# An antibody Fv against the HSR domain of interferon-induced protein 75

The starting design is an antibody Fv that sits across a largely helical face of its target, the HSR domain of interferon-induced protein 75 from Mus caroli. Every structure and binding verdict here comes from computation rather than experiment.

Target: MFTLTKALEKALLQHFIYMKVNIAYAINKSFPFFETLRDNSFITERMYKESLEACQNLVPLSKVVHNILTSLEQTFQPSVLLTLFSQVNLREYPSLVAIFRSFRNVGY

Starting design: VH: EVQLVQSGAEVKKPGSSVKVSCKASGYTFTDSIIHWVRQAPGQGLEWIGEIDPEDDSTNYNQKFKDRATLTVDKSTSTAYMELSSLRSEDTAVYYCAREDILGDSAFAVDIWGQGTLVTVSS VL: DIQMTQSPSSVSASVGDRVTITCKASQGVLGFLAWYQQKPGKSPKLLIYAANNLYSGVPSRFSDSGSGTDFTLTISSLQPEDFATYFCQQSFMIPTTFGGGTKVEIK

Computed backbone of the complex, before any changes:
Amino acid sequence: MFTLTKALEKALLQHFIYMKVNIAYAINKSFPFFETLRDNSFITERMYKESLEACQNLVPLSKVVHNILTSLEQTFQPSVLLTLFSQVNLREYPSLVAIFRSFRNVGY
Amino acid sequence: EVQLVQSGAEVKKPGSSVKVSCKASGYTFTDSIIHWVRQAPGQGLEWIGEIDPEDDSTNYNQKFKDRATLTVDKSTSTAYMELSSLRSEDTAVYYCAREDILGDSAFAVDIWGQGTLVTVSS
Amino acid sequence: DIQMTQSPSSVSASVGDRVTITCKASQGVLGFLAWYQQKPGKSPKLLIYAANNLYSGVPSRFSDSGSGTDFTLTISSLQPEDFATYFCQQSFMIPTTFGGGTKVEIK
């Protein structure tokens, strides 16, 4: 996403940080949240495996997701929003629709 | 069948207002966002704004923010666009269009009304 | 506002031709791009949404490609019913904006 202005990138990151808890609660099942991020190289295979293991060890899914979102924040690439709000994720996690729409007003 | 049926053509004087209706049928009205788009003669499409019938929330193009008002009547499944302080450059076909929030076409409009010609002349 | 620039403004083509239309955004739109077909006197009709997703009932001869700021609509083998004006739309940021259109005409 090399054509975004610095101001817009900063605003997208700030809004992502603001919405992390809301996003985490929208992810109410593991598939395909972790898989879409891994398949698009936003998380490593190690992060993927550790996240699935945490879920198997009864760590609440929303906490596992929030940890992943915190990692994405630290290496934030605006293109992650395309994966996060992809059609498959919006279908599988309908609560993401309202969250994505809140991103449309960033910088307005 | 999913349909949006708009009110008929209008001829208005400068400085007046117009209110266009858009009656939805064939789907659950509150499951979709209603967009309003206009097309001046021989020109492209211009977005006016959107309204979510679920909670009446709106987003407006800043160009129209002070003159456009979007509303819905859930009991009749009808959306309305009112444009005030009309000028000759507001002469256009005005469309309502639906975005199916939970459908495969989210973030695009899939069903359009037939259009309402609004002519502003003295 | 994100400006959408389409090219060409018109193209003359024959039935069976491959037609390519381009759409360029003034900044990235993250693949939130749709294509519409409009015939004279008619409302627009959705062809492709969220880049690369063919709307239900649309023939497979329509496709798009691209990412970021540059997108193309391709009609692989033009049919008589495809003579129309085509618009792109970005739905990433408010205000959602449309390209100026590309008119596909009979040669």

Binder residues carry H: or L: for the heavy or light chain, and target residues have no prefix. Numbering runs sequentially along each chain, without an antibody scheme.

Target Arg101 forms salt bridges with H:Glu50 and H:Glu99. Nearby Arg104 pairs with H:Glu50 and hydrogen-bonds to the backbone of CDR-L3. Hydrophobic Phe100 meets H:Phe107, L:Phe32 and L:Phe92. Each mutant is made from, and compared with, the best design so far, called the template.

## CDR-L3 and the target's arginines

The first mutant has leucine in place of both H:Phe107 and L:Ile94, and isoleucine in place of both L:Val29 and L:Met93. It would seem that these swaps leave predicted affinity about where it was, so the template stays. H:Leu107 keeps Phe100 but gives up Leu90. L:Leu94 preserves the hydrogen bond to Arg104, which joins backbone to backbone and needs no side-chain atom.

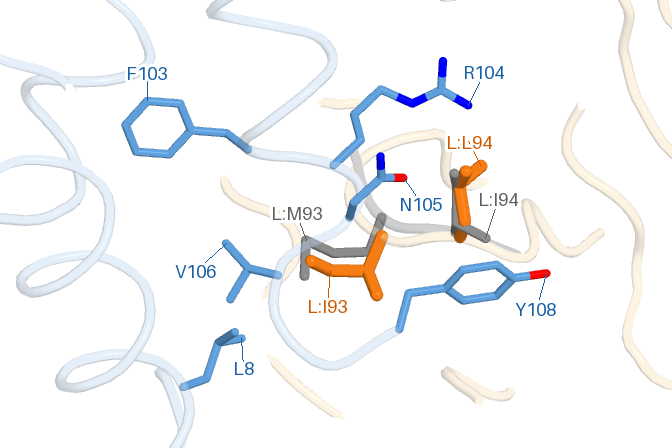
Leucine in place of L:Ile94 and isoleucine in place of L:Met93 near Arg104 and Tyr108, with old side chains gray, new ones orange and target residues blue. Here and below, any dashes link polar atoms that lie close in one sampled model; the text counts only contacts that most of the models share.

Next come methionine in place of H:Glu99, asparagine in place of L:Gly31, alanine in place of L:Ser91 and phenylalanine in place of L:Ile94. In predicted binding, this mutant is inferior to the template. Methionine cannot replace the salt bridge to Arg101, but the complex cannot be modelled reliably, so the cause stays open.

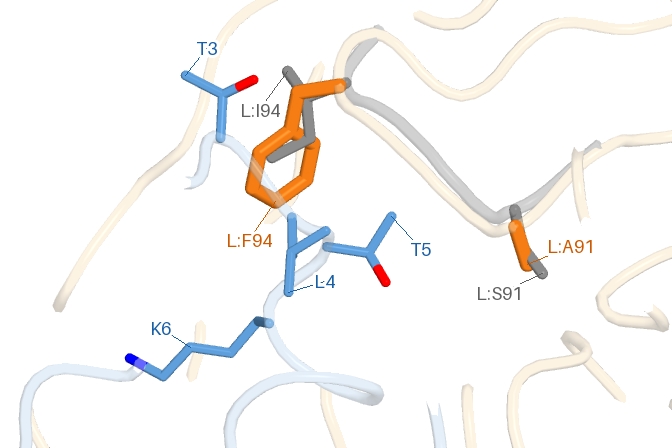
Phenylalanine in place of L:Ile94 and alanine in place of L:Ser91, with Thr3 to Lys6 and the old binder overlaid on the new pose.

Another mutant puts glutamine in place of H:Ile33, threonine in place of H:Glu99, serine in place of L:Tyr49 and valine in place of L:Ile94. Relative to the template, the modelled association hardly changes, and nothing is kept. Arg101 loses its glutamate partners but pairs with H:Asp52, suggesting that one nearby acid can cover for another.

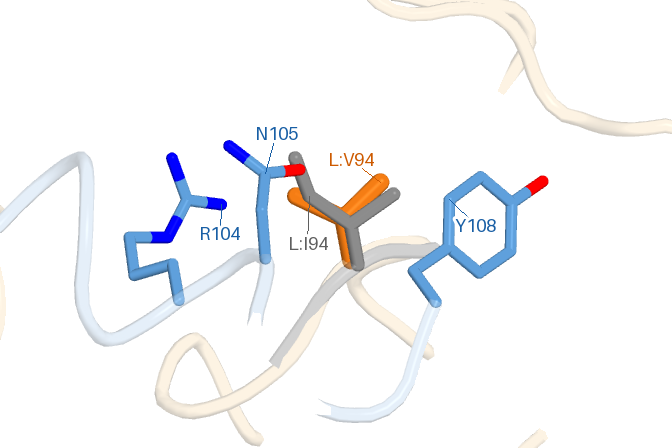
Valine in place of L:Ile94 beside Arg104, Asn105 and Tyr108.

Now take phenylalanine in place of both H:Ile33 and L:Thr96, leucine in place of H:Ala106 and isoleucine in place of L:Met93. Our model estimates that these swaps boost binding, and this becomes the template. H:Phe33 reaches Val97 as well as Arg101, H:Leu106 finds Gln87, and L:Ile93 shifts to Leu8. L:Phe96 rests against Arg104, which threonine only grazes. Arginine offers a flat head and a hydrocarbon stem to larger nonpolar neighbours, so fuller packing plausibly helps, though no swap is isolated.

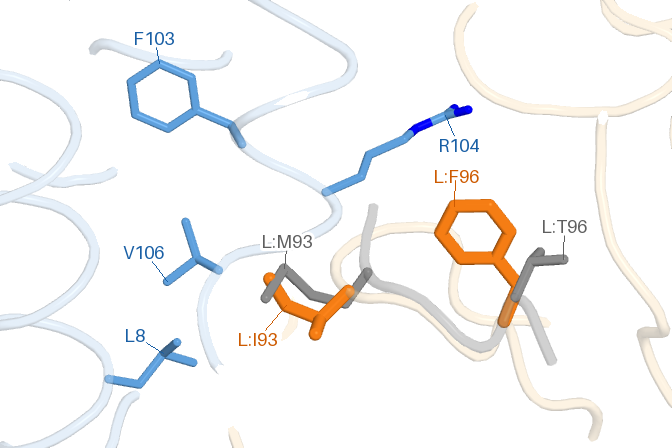
Isoleucine in place of L:Met93 and phenylalanine in place of L:Thr96, with Leu8 and Arg104.

## CDR-H3 and the surface around Phe100

With leucine in place of both H:Phe107 and L:Ile94, and isoleucine in place of H:Val109, predicted affinity would seem higher. All three carry forward. In this template H:Phe107 touches only Phe100, whereas leucine also reaches Leu90, Val97 and Arg101, perhaps because it fits more easily than a rigid ring. H:Ile109 makes no lasting contact. Both leucines also appear in the neutral first mutant, so their surroundings probably matter.

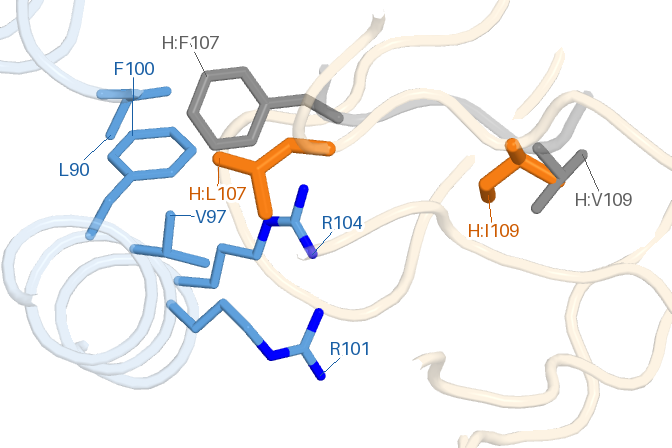
Leucine in place of H:Phe107 and isoleucine in place of H:Val109, with Val97, Phe100 and Arg101 and the old binder overlaid on the new pose.

The next mutant has glutamate in place of H:Phe33, tyrosine in place of H:Leu106, phenylalanine in place of H:Leu107 and isoleucine in place of L:Leu94. Its expected binding is inferior to the template's. H:Glu33 bridges to Arg101 and Arg104, but H:Glu50 and H:Glu99 let go of Arg101, and position H:107 loses Val97 and Arg101. The extra acid appears largely to reshuffle charge pairs.

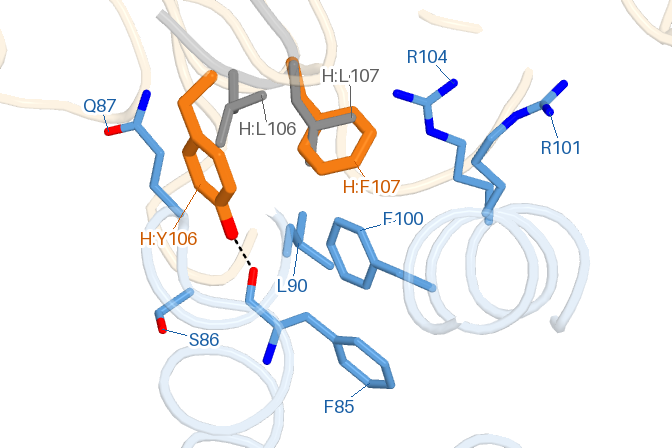
Tyrosine in place of H:Leu106 and phenylalanine in place of H:Leu107, with Phe85, Leu90 and Phe100 and the old binder overlaid on the new pose.

## The light chain at Leu82 and Arg104

Consider asparagine in place of H:Asp52, threonine in place of L:Gly31, tyrosine in place of L:Phe32 and aspartate in place of L:Ser91. Together they strengthen the modelled association and join the template. L:Asp91 forms a salt bridge and a backbone hydrogen bond with Arg104, while L:Thr31 gives Leu82 a side chain to lean on. These are the likeliest contributors, since L:Tyr32 keeps its old partners and position H:52 has no steady contact before or after.

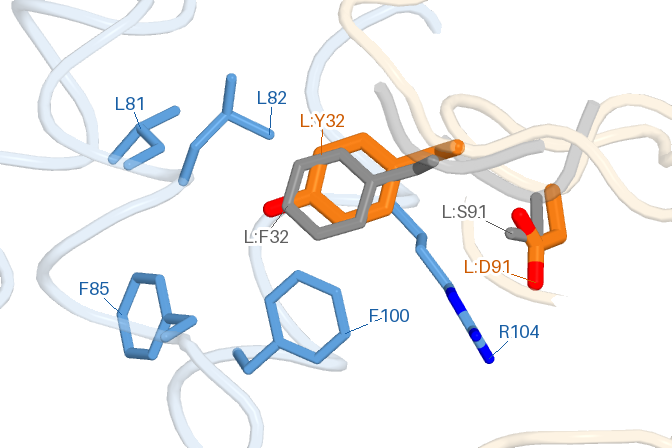
Tyrosine in place of L:Phe32 and aspartate in place of L:Ser91, with Leu82, Phe100 and Arg104.

For lysine in place of H:Ser57, isoleucine in place of H:Leu106 and tryptophan in place of L:Leu94, our model estimates little change in binding, and the template stands. The lysine finds no partner, and isoleucine repeats leucine's contacts. Tryptophan adds Asn105 and keeps the backbone bond to Arg104, so L:94 appears to tolerate bulk.

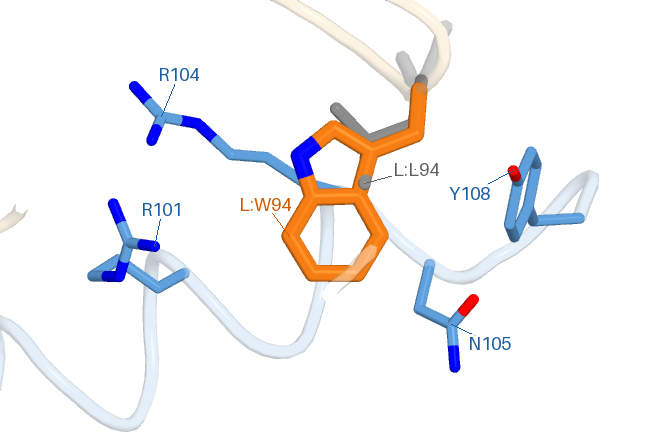
Tryptophan in place of L:Leu94 beside Arg104, Asn105 and Tyr108.

## CDR-H3 between Gln87 and Arg104

A single swap puts threonine in place of H:Ala108. It would seem to leave predicted affinity higher, and it is kept. Neither residue holds a target contact, but the neighbours change: H:Gly103 gains a backbone hydrogen bond to Gln87, and H:Leu107 gains one to Arg104 and meets Val97, while H:Leu106 leaves Leu90. The benefit is probably indirect, through the shape of the loop.

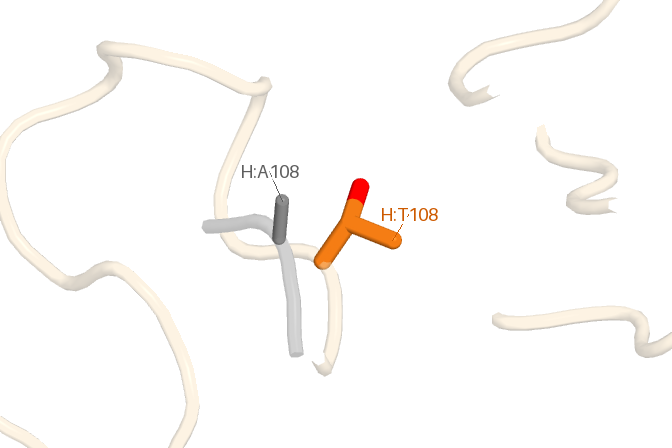
Threonine in place of H:Ala108, with no target residue near enough to draw.

Next are tyrosine in place of H:Phe33, glycine in place of H:Ser105 and phenylalanine in place of both H:Leu106 and H:Leu107. In predicted binding, this mutant is far inferior to the template. H:Tyr33 adds a hydrogen bond to Arg101, but H:Phe107 trades Arg101 for Leu90. The H:Gly103 bond and the L:Asp91 salt bridge both vanish. The added rings and flexible glycine may unsettle the loop.

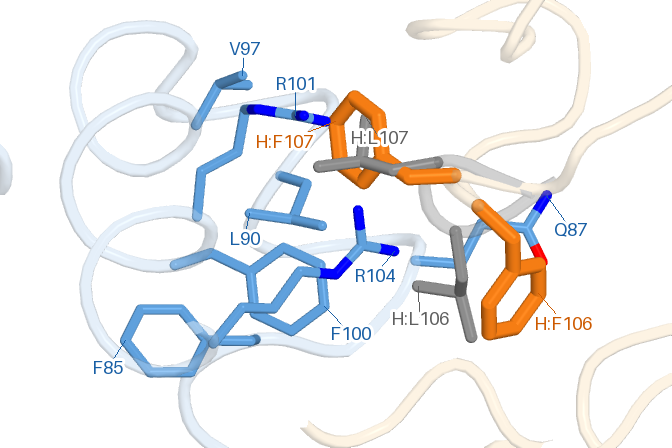
Phenylalanine in place of H:Leu106 and H:Leu107, with Gln87, Leu90 and Phe100.

Relative to the template, tyrosine in place of H:Leu106, tryptophan in place of H:Leu107 and valine in place of L:Phe92 greatly weaken the modelled association. No dependable structure emerges to explain why. Tryptophan may crowd the surface around Phe100, and valine may be too short to cover Leu4, Leu8 and Leu12 as L:Phe92 does.

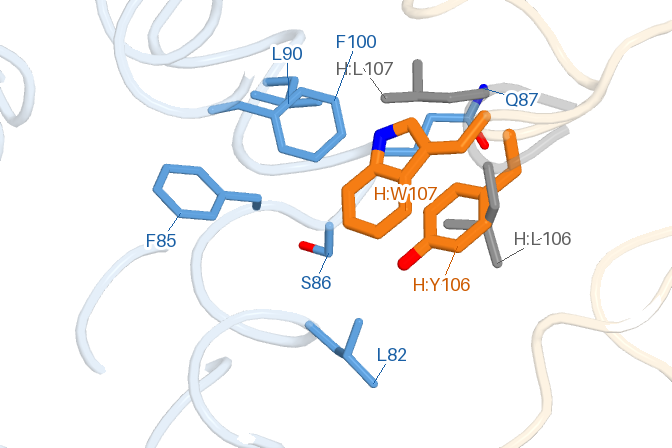
Tryptophan in place of H:Leu107 and tyrosine in place of H:Leu106, with Phe85, Gln87 and Phe100 and the old binder overlaid on the new pose.

Another mutant combines tyrosine in place of both H:Phe33 and H:Leu106, valine in place of H:Ile101 and asparagine in place of H:Asp104. Our model estimates about the same binding, so the template stays. H:Tyr106 hydrogen-bonds to the Phe85 backbone and lies along Ser86, Gln87 and Leu90. H:Val101 settles against Val97, and H:Tyr33 bonds to Arg101. These gains may offset the loss of the L:Asp91 salt bridge and the loop's backbone bonds to Gln87.

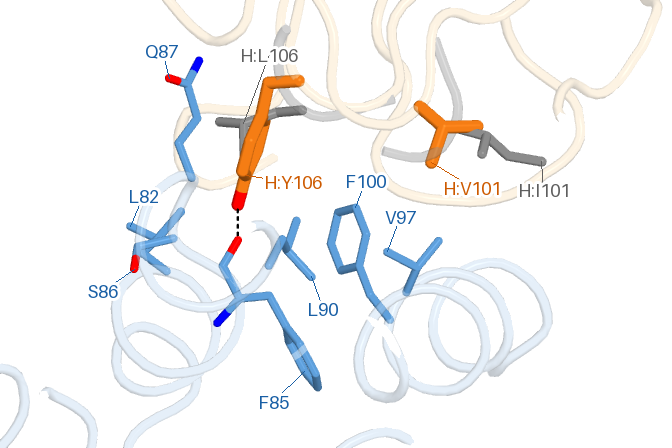
Tyrosine in place of H:Leu106 and valine in place of H:Ile101, with Phe85, Gln87 and Val97.

It would seem that histidine in place of H:Asn59, aspartate in place of H:Leu107 and tyrosine in place of L:Gly28 leave predicted affinity much lower. Each gains something: histidine bonds to Asn105, tyrosine meets Phe2 and Leu4, and aspartate bridges to Arg101. But position H:107 loses Val97, and L:Asp91 loses its salt bridge. Stripping water from a charge beside Phe100 probably costs more than the new pairing repays.

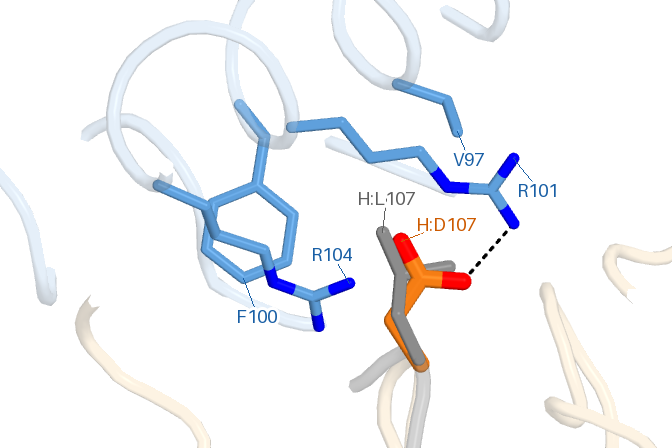
Aspartate in place of H:Leu107 among Val97, Phe100, Arg101 and Arg104.

Then come glutamate in place of H:Ser57, phenylalanine in place of H:Leu107 and isoleucine in place of both L:Val29 and L:Thr31. Expected binding is inferior to the template's. Of these positions, only H:107 changes partners, again trading Arg101 for Leu90. The H:Gly103 bond and L:Asp91 salt bridge disappear once more, making the ring the main suspect.

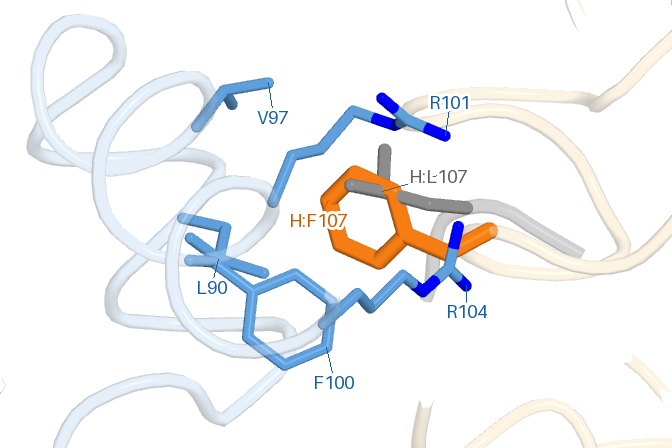
Phenylalanine in place of H:Leu107, with Leu90, Val97, Phe100 and Arg101.

Relative to the template, tyrosine in place of H:Leu106, phenylalanine in place of L:Tyr32 and isoleucine in place of L:Leu94 weaken the computed association. H:Tyr106 again bonds to Phe85, while H:Gly103 loses Gln87 and H:Leu107 loses Arg101. The light-chain swaps keep their partners. Since the same tyrosine is tolerated in an earlier mutant, the contacts do not single out a cause.

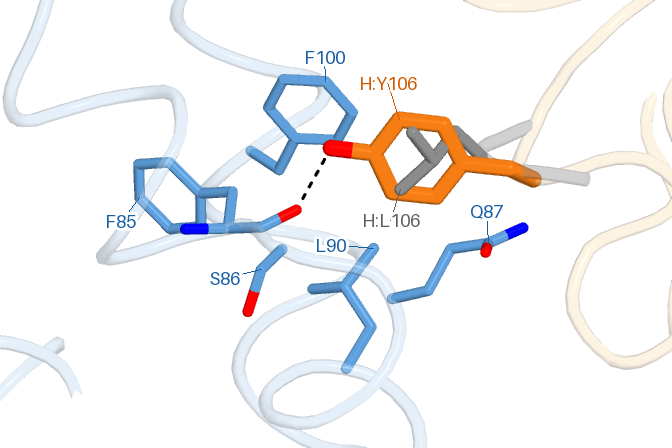
Tyrosine in place of H:Leu106 beside Phe85, Ser86, Gln87 and Leu90.

## The whole interface

The best design is the template that acquires H:Thr108, and it is predicted to bind far better than the start, with a confidently modelled interface. It also carries H:Phe33, H:Asn52, H:Leu106, H:Leu107, H:Ile109, L:Thr31, L:Tyr32, L:Asp91, L:Ile93, L:Leu94 and L:Phe96.

Final design: VH: EVQLVQSGAEVKKPGSSVKVSCKASGYTFTDSFIHWVRQAPGQGLEWIGEINPEDDSTNYNQKFKDRATLTVDKSTSTAYMELSSLRSEDTAVYYCAREDILGDSLLTIDIWGQGTLVTVSS VL: DIQMTQSPSSVSASVGDRVTITCKASQGVLTYLAWYQQKPGKSPKLLIYAANNLYSGVPSRFSDSGSGTDFTLTISSLQPEDFATYFCQQDFILPFTFGGGTKVEIK

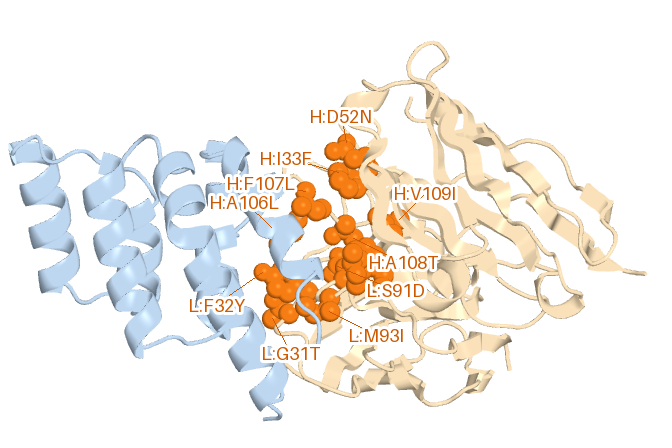
The final complex, with the target pale blue, the binder pale orange and side chains that differ from the start as orange spheres.

The predictions favor surrounding Arg101 and Arg104 with acids at H:50, H:99 and L:91 and rings at H:33 and L:96. They also favor nonpolar cover for Leu4, Leu8 and Leu12 from L:92 and L:93, and packing against Leu82 from L:30 to L:32. Position L:94 supplies a backbone bond to Arg104 and accepts several hydrophobic side chains.

In CDR-H3, the favored arrangement is leucine at H:107 against Val97, Phe100 and Arg101, threonine beside it at H:108, and backbone bonds to Gln87. Once that leucine is established, every mutant with a ring or an acid there fares worse, although always alongside other swaps. The predictions therefore argue against bulk or negative charge at H:107, and against new contacts that come at the expense of the network around the arginines.